# Side-chain changes in a nanobody designed against a BON domain-containing protein

The target was a bacterial BON domain-containing protein.

Target sequence: MADPADVEATKYLRREFNRRQIDVTQADLRVMHHVAYIRGSLKAYKGGPPDLRKECENIAGYLKQTGRVKDVVIDCSFRA

Starting nanobody (VHH), numbered sequentially along the chain: EVQLVESGGGLVQAGGSLRLSCVASGIIIEDTPIAWYRQPPGNERDWVATIYRAKIFYADSVKGRFTVSRDNAKNTLYLQMNSLEPEDTATYYCWDGWSEIWGQGTLVTVSS

Computed backbone of the complex, before any changes:
Amino acid sequence: MADPADVEATKYLRREFNRRQIDVTQADLRVMHHVAYIRGSLKAYKGGPPDLRKECENIAGYLKQTGRVKDVVIDCSFRA
Amino acid sequence: EVQLVESGGGLVQAGGSLRLSCVASGIIIEDTPIAWYRQPPGNERDWVATIYRAKIFYADSVKGRFTVSRDNAKNTLYLQMNSLEPEDTATYYCWDGWSEIWGQGTLVTVSS
């Protein structure tokens, strides 16, 4: 059952990836109970980050720092 | 097809302990976020805890009193509840985060 706060955090999570030119169409990004889950496959758009794994880790750190989530689980593959 | 079956609920005195089980079929519980929720009488369902792989997350209200564990060979999730209080009275459910399937629930009543 989706908590409204989790829904808002999920939207924020997806927006942050999009801002960095990361294609999330083959990924499953969700926040459940203040934990973000990043699963599936991520790919950078043209002009996106050169090191996608590092950028994903940077996004995770940013989300925790701003208090949007308590933790992030990165369980995805990275495609060039 | 995903099925989740809770058991182990019952009547227990305040300060007591109880262990709940959630047996899963149709999924591998290690590969999905599996959560415990509870619904106190006349209230909405509240999140209790989630386990995914080796990571376990707890609601603040139960941290230190409740422990989640998993037996992968039996595809079973457990909730060990210690230092129970009357406010812990609820129907307890397990929930698969990906499939969004709920179990039928098991009732825990904590008497003073």
């Amino acid at each position: 059952m989706a908590d409204p706060a989790d829904v808002e955090a999920t939207k924020y999570l997806r927006r942050e990836f999009n801002r960095r030119q990361i294609d999330v169409t083959q990924a499953d990004l969700r926040v459940m109970h203040h934990v973000a889950y990043i699963r599936g496959s991520l790919k950078a758009y043209k002009g996106g980050p050169p090191d996608l794994r590092k950028e994903c880790e940077n996004i995770a750190g940013y989300l925790k720092q701003t208090g949007r989530v308590k933790d992030v689980v990165i369980d995805c593959s990275f495609r060039a | 097809e995903v099925q989740l079956v809770e058991s182990g609920g019952g009547l227990v005195q305040a300060g007591g302990s109880l262990r709940l089980s959630c047996v899963a079929s149709g999924i591998i519980i290690e590969d999905t976020p599996i959560a415990w929720y509870r619904q106190p009488p006349g209230n909405e369902r509240d999140w209790v805890a989630t386990i995914y792989r080796a990571k376990i997350f707890y609601a603040d209200s139960v941290k230190g009193r409740f422990t989640v564990s998993r037996d992968n060979a039996k595809n079973t999730l457990y909730l060990q509840m210690n230092s129970l209080e009357p406010e812990d009275t609820a129907t307890y459910y397990c929930w698969d985060g990906w499939s969004e399937i709920w179990g039928q629930g098991t009732l825990v009543t904590v008497s003073s």

All structures and binding effects described here were computed, not measured.

## Round 1: Tyr52Val and Phe57Tyr

Together, Tyr52Val and Phe57Tyr in the binder's CDR2 decreased predicted affinity. In the parent, here the starting design, Tyr52 lay against target Tyr37, Arg39, Val73 and Asp75 and hydrogen-bonded to Asp75, while Phe57 covered target Val35, Asp71 and Val73. The variant could not be placed reliably on the target, and neither change could be blamed individually. Both were discarded.

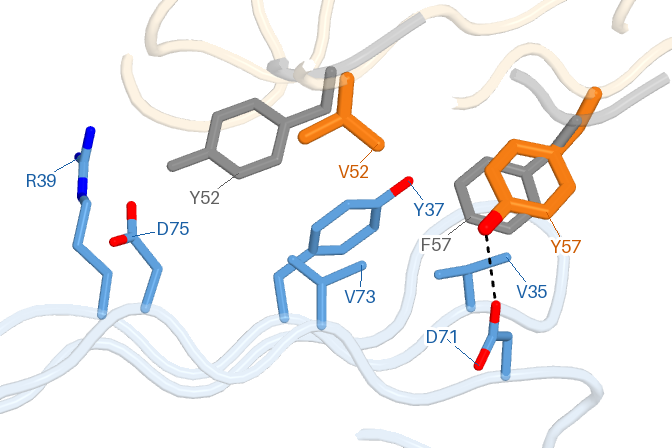
Tyr52Val and Phe57Tyr with target Val35, Tyr37, Arg39, Asp71, Val73 and Asp75; old side chains are gray, new ones orange and target residues blue. Only one of the repeated predictions is pictured each time, with dashes for its possible hydrogen bonds; the text goes by what most predictions agree on, which may be fewer bonds.

## Round 2: Tyr52Asn

Tyr52Asn alone was predicted to impair binding severely. Asparagine can form hydrogen bonds, but it is shorter than tyrosine and would put a polar amide beside target Tyr37 and Val73, possibly a poor match for their nonpolar surfaces. No dependable binding geometry emerged to test that inference, and the parent was kept.

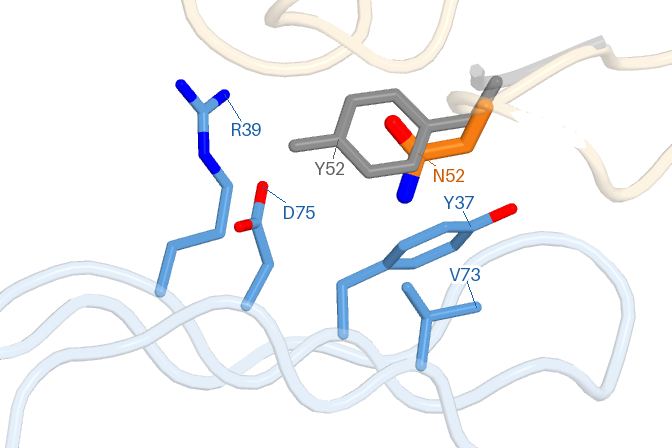
Tyr52Asn with target Tyr37, Arg39, Val73 and Asp75.

## Round 3: Tyr52Ile

The predicted effect of Tyr52Ile was negative. Isoleucine is nonpolar, but it branches close to the backbone and cannot reproduce tyrosine's hydrogen bond to target Asp75. The complex was again too uncertain for new contacts to be assigned. Hydrophobicity alone appeared insufficient here, and Tyr52 stayed.

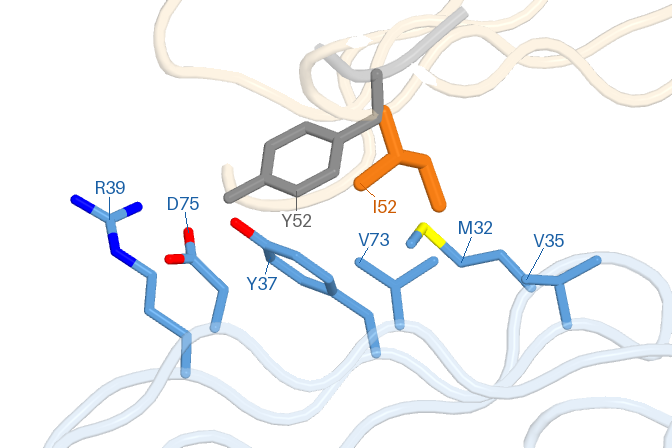
Tyr52Ile with target Met32, Val35, Tyr37, Arg39, Val73 and Asp75.

## Round 4: Glu100Lys

Glu100Lys, in CDR3, left predicted affinity essentially unchanged. It replaced a salt bridge to target Arg30 with a positive charge close to that arginine, while binder Trp98 gained contact with target Tyr37. Tolerance of a charge reversal suggested that the salt bridge contributed little. The change was not adopted.

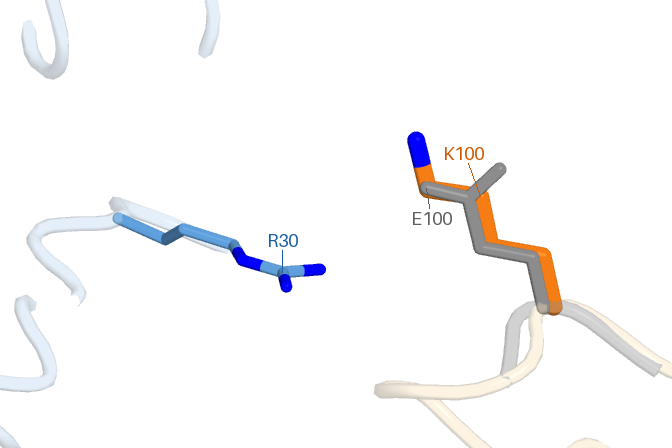
Glu100Lys with target Arg30.

## Round 5: Thr50Leu and Tyr52Phe

The CDR2 pair Thr50Leu and Tyr52Phe was predicted to impair binding. Thr50 had only grazed target Tyr37, and leucine added bulk there. Phenylalanine preserved the ring at binder position 52 but removed the hydroxyl available for bonding to target Asp75. The variant's placement was uncertain and the two effects could not be separated, so the parent stood.

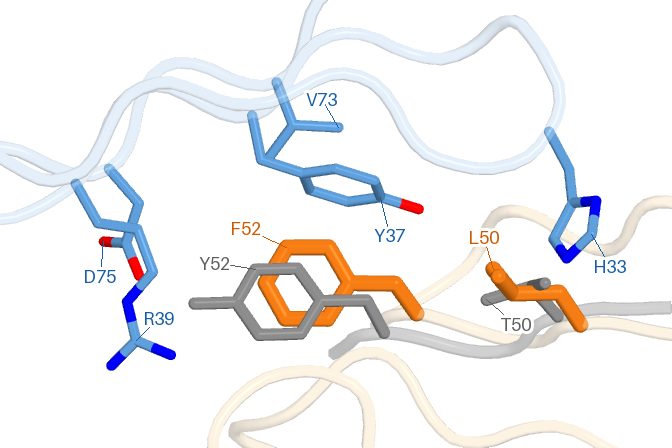
Tyr52Phe and Thr50Leu with target His33, Tyr37, Arg39, Val73 and Asp75.

## Round 6: Gly97Met

Predicted affinity increased with Gly97Met in CDR3. Glycine had offered only a backbone hydrogen bond to target Arg30. Methionine kept that bond and laid its side chain against target Arg30, Met32 and Tyr37, although binder Pro33 lost contact with target Met32. The flexible, nonpolar chain probably covered strand surface that glycine had left unfilled. This variant became the parent.

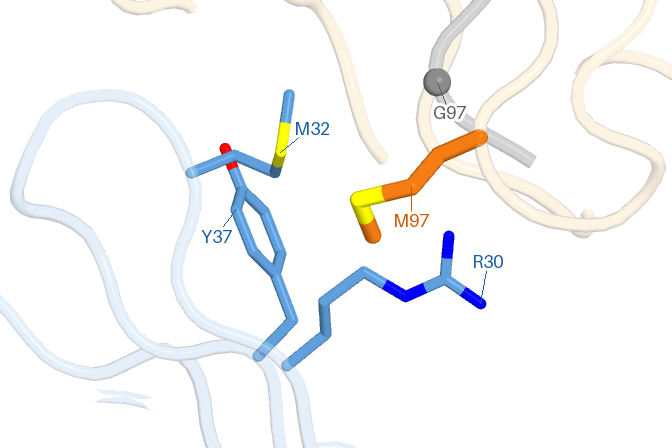
Gly97Met with target Arg30, Met32 and Tyr37.

## Round 7: Asp31Gln

Asp31Gln, in CDR1, had a neutral predicted effect. Both residues made a backbone hydrogen bond to target Arg39, an interaction that need not depend on the side chain's charge. The parent retained Asp31.

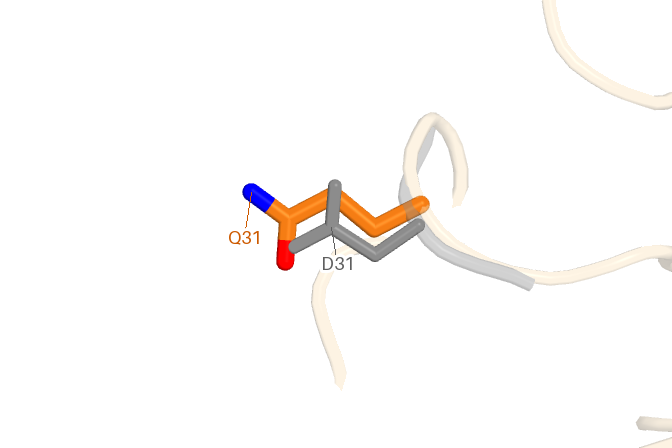
Asp31Gln, with no target residue near enough to be drawn.

## Round 8: Glu100Ser

Glu100Ser made no appreciable difference to predicted affinity. The short, uncharged serine only brushed target Arg30, where glutamate had formed a salt bridge. As with lysine, losing the ion pair seemed to cost little, perhaps because water competes well for such charges. Serine was not carried forward.

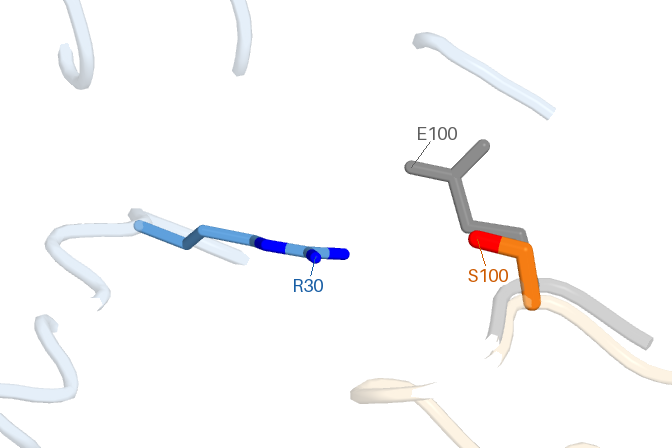
Glu100Ser with target Arg30.

## Round 9: Thr32Ser and Phe57Ser

Combining Thr32Ser in CDR1 with Phe57Ser in CDR2 decreased predicted affinity. Position 32 of the binder lost its marginal contact with target Arg39. Ser57 scarcely reached target Val35, whereas phenylalanine had covered Val35, Asp71 and Val73.

Other interactions appeared without making up the deficit: binder Thr50 met target Met32, binder Lys55 formed a salt bridge with target Asp71, and binder Trp98 met target Arg30. Loss of the ring was the likelier cause, though it was not tested alone. Both changes were dropped.

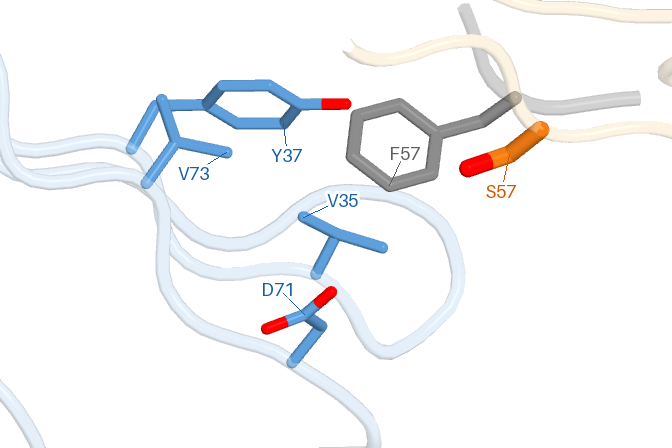
Phe57Ser with target Val35, Tyr37, Asp71 and Val73.

## Round 10: Met97Phe

For Met97Phe, the predicted effect was negative. Phenylalanine kept the backbone hydrogen bond to target Arg30 and the packing against Arg30, Met32 and Tyr37. Binder Thr50 also reached target Met32, and binder Trp98 reached target Arg30 and Tyr37. These contacts did not explain the decrease; a rigid ring may simply have fitted less well than a flexible chain. Met97 remained.

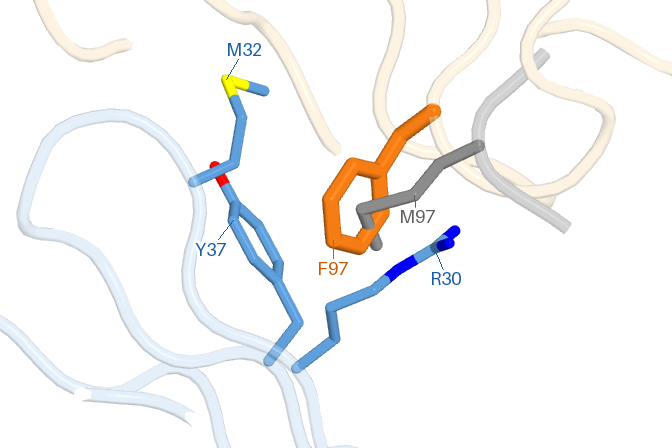
Met97Phe with target Arg30, Met32 and Tyr37.

## Round 11: Glu100Ala

With Glu100Ala, predicted affinity stayed about level. Alanine gave up the salt bridge to target Arg30 and made no persistent contact of its own. Together with lysine and serine, it indicated that this binder position was permissive. The parent was unchanged.

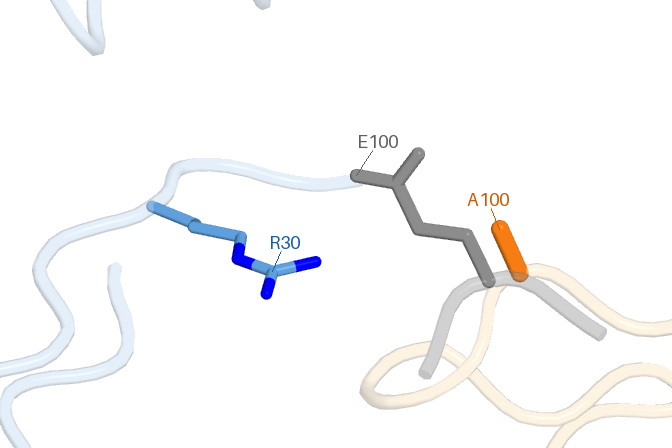
Glu100Ala with target Arg30.

## Round 12: Asp31Glu

Asp31Glu was predicted neither to improve nor to impair binding. The longer acidic side chain added no interaction, and the backbone hydrogen bond to target Arg39 persisted, as it had with glutamine. Asp31 was again kept.

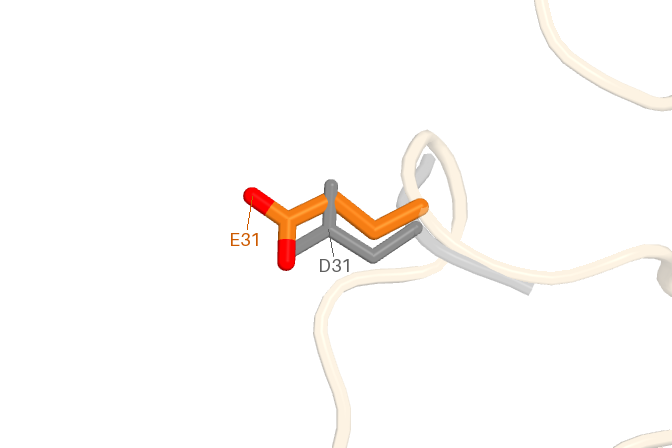
Asp31Glu, with no target residue within drawing range.

## Round 13: Lys55Ser

The predicted effect of Lys55Ser, in CDR2, was negligible. Lysine had rested against target Val73, and serine had no consistent contact with the target. That packing therefore seemed dispensable in this parent, although Lys55 was retained.

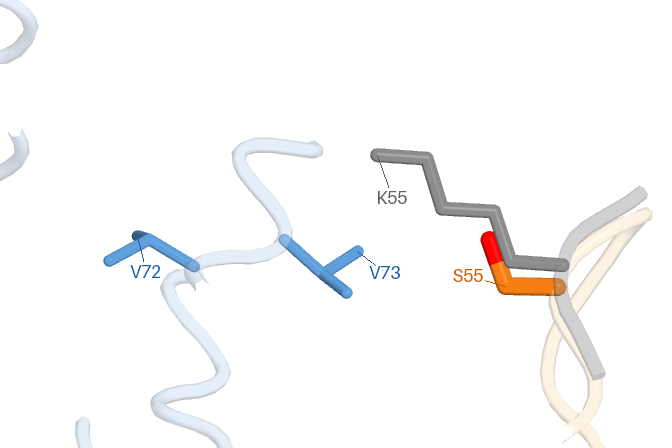
Lys55Ser with target Val72 and Val73.

## Round 14: Phe57Tyr

Phe57Tyr, on its own, was predicted to improve binding. The ring stayed against target Val35 and Asp71, lost contact with Val73, and gained a hydrogen bond to Asp71. Binder Lys55 also formed a salt bridge with target Asp71, and binder Trp98 packed against target Arg30 and Tyr37.

A ring bearing a hydroxyl plausibly suited this patch, where a nonpolar side chain adjoins a carboxylate. The result also pointed to Tyr52Val as the liability in round 1, although the parent had since acquired Met97. The variant, carrying Tyr57 and Met97, became the parent.

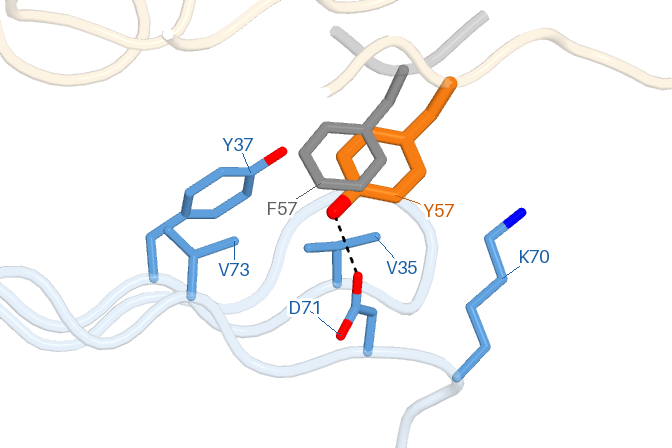
Phe57Tyr with target Val35, Tyr37, Lys70, Asp71 and Val73.

## Round 15: Tyr52Ala and Tyr57Phe

Tyr52Ala, combined with the reversion Tyr57Phe, increased predicted affinity. Ala52 touched target Tyr37 and Val73 but gave up tyrosine's packing and hydrogen bond with Asp75. Phe57 lost the hydrogen bond to target Asp71, kept its packing on Val35 and Asp71, and regained Val73. Binder Lys55 now lay against target Asp71 and hydrogen-bonded to the backbone of target Val72.

This variant differed from the round 6 design only by Ala52 and surpassed that design's successor, so alanine was favorable alongside Phe57 and Met97. Its small size may have let CDR2 settle against the target strand in a way that valine, isoleucine and asparagine did not, although those were tested before Met97 was present. Both changes were carried forward.

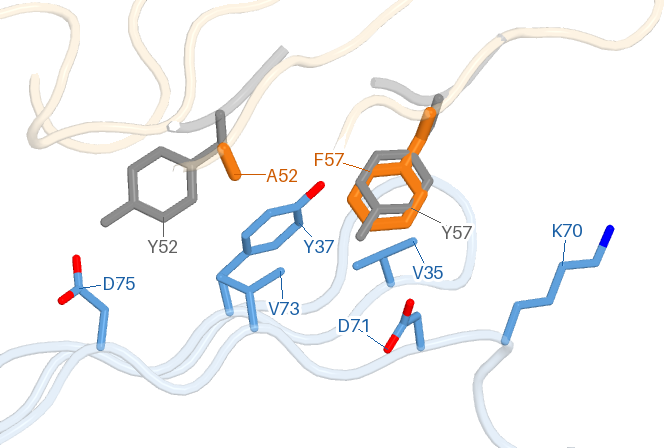
Tyr57Phe and Tyr52Ala with target Val35, Tyr37, Lys70, Asp71, Val73 and Asp75.

## Round 16: Pro33Thr and Trp95Ala

Predicted affinity decreased when Pro33Thr in CDR1 was paired with Trp95Ala in CDR3. Threonine preserved proline's contact with target Tyr37, but alanine lost tryptophan's packing against target Met32. Binder Ala52, Lys55 and Met97 also stopped packing against target Val73, Asp71 and Arg30, respectively, while the binder's framework Tyr37 gained packing against target His33.

Removing the large indole may have loosened the wider interface, but replacing the rigid proline could also have contributed. The parent was kept.

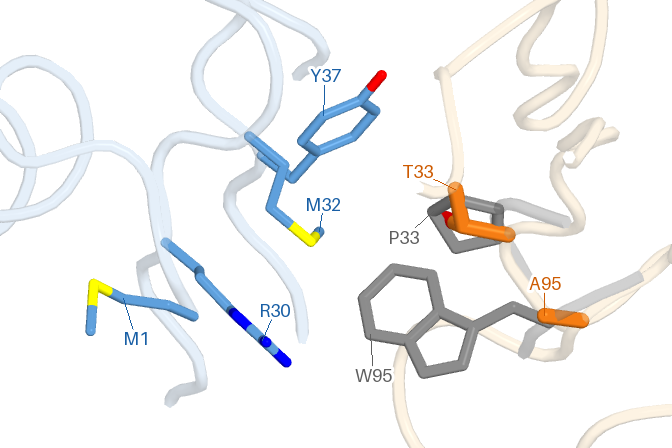
Pro33Thr and Trp95Ala with target Met1, Arg30, Met32 and Tyr37.

## Round 17: Thr50Asp and Phe57Trp

Thr50Asp with Phe57Trp had a strongly negative predicted effect. Asp50 hydrogen-bonded to target His33, in place of threonine's slight contact with target Tyr37. Trp57 kept the contacts with target Val35, Asp71 and Val73 and extended to Lys70. Binder Tyr37 gained packing and binder Trp47 a hydrogen bond with target His33, but binder Lys55 lost its bond to the target Val72 backbone.

The mostly added contacts did not account for so large a decrease. Partial burial of a carboxylate or crowding by the larger ring were possible causes, neither tested alone. Both changes were rejected.

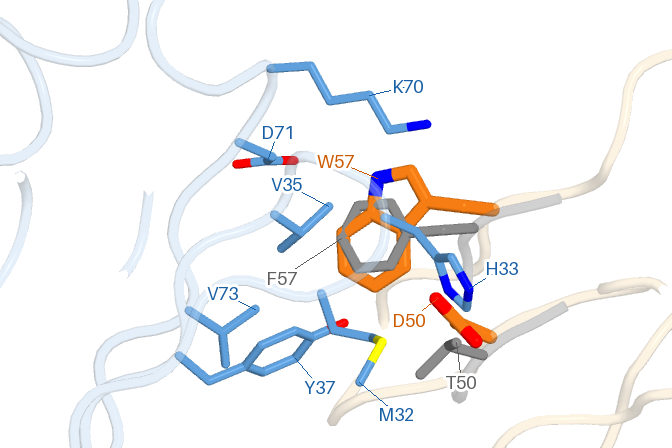
Phe57Trp and Thr50Asp with target Met32, His33, Val35, Tyr37, Lys70, Asp71 and Val73.

## Final design

The best design was that of round 15, which differed from the start by Tyr52Ala and Gly97Met. Its predicted affinity was far higher than that of the starting nanobody, and its interface was modelled with confidence.

Final sequence: EVQLVESGGGLVQAGGSLRLSCVASGIIIEDTPIAWYRQPPGNERDWVATIARAKIFYADSVKGRFTVSRDNAKNTLYLQMNSLEPEDTATYYCWDMWSEIWGQGTLVTVSS

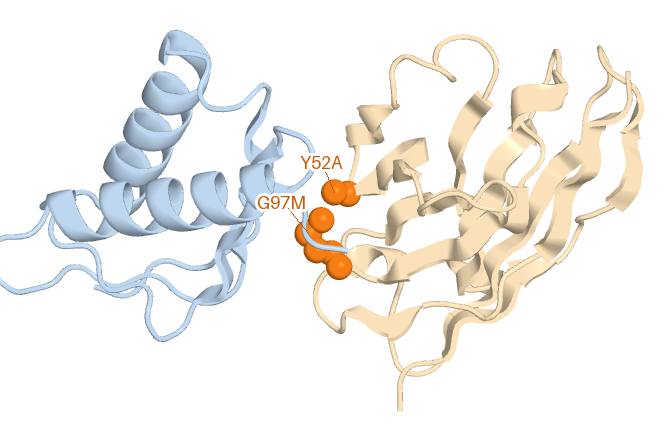
The final complex, with the target pale blue, the binder pale orange and the side chains that differ from the start as orange spheres.

## What the predictions favor for this target

The predictions favored close, largely nonpolar packing across the target's strands. Over target Arg30, Met32 and Tyr37, flexible methionine at binder position 97 was preferred to glycine or phenylalanine. Binder Trp95 and Pro33 covered target Met32 and Tyr37, respectively, and were best not replaced together. Binder Trp98 spanned target Asp28, Arg30, Tyr37 and Arg39 but was never varied.

Over target Val35, Asp71 and Val73, the predictions favored phenylalanine or tyrosine at binder position 57. Beside target Tyr37 and Val73, they favored alanine at position 52, with tyrosine workable and asparagine or isoleucine to be avoided. Valine or phenylalanine at 52, serine or tryptophan at 57, and leucine or aspartate at 50 appeared only in unfavorable pairs, and so remained suspect without being individually excluded.

The target's loops were held by binder residues that were never changed: Arg53 paired with target Asp75, framework Tyr37 and Trp47 met target His33, and Arg45 and Trp102 met target Met1. Binder positions 31 and 100 tolerated changes of charge, and position 55 tolerated serine before Lys55 engaged target Asp71 and Val72. Overall, the predictions favored side chains sized to their sites, and extra contacts alone did not reliably raise predicted affinity.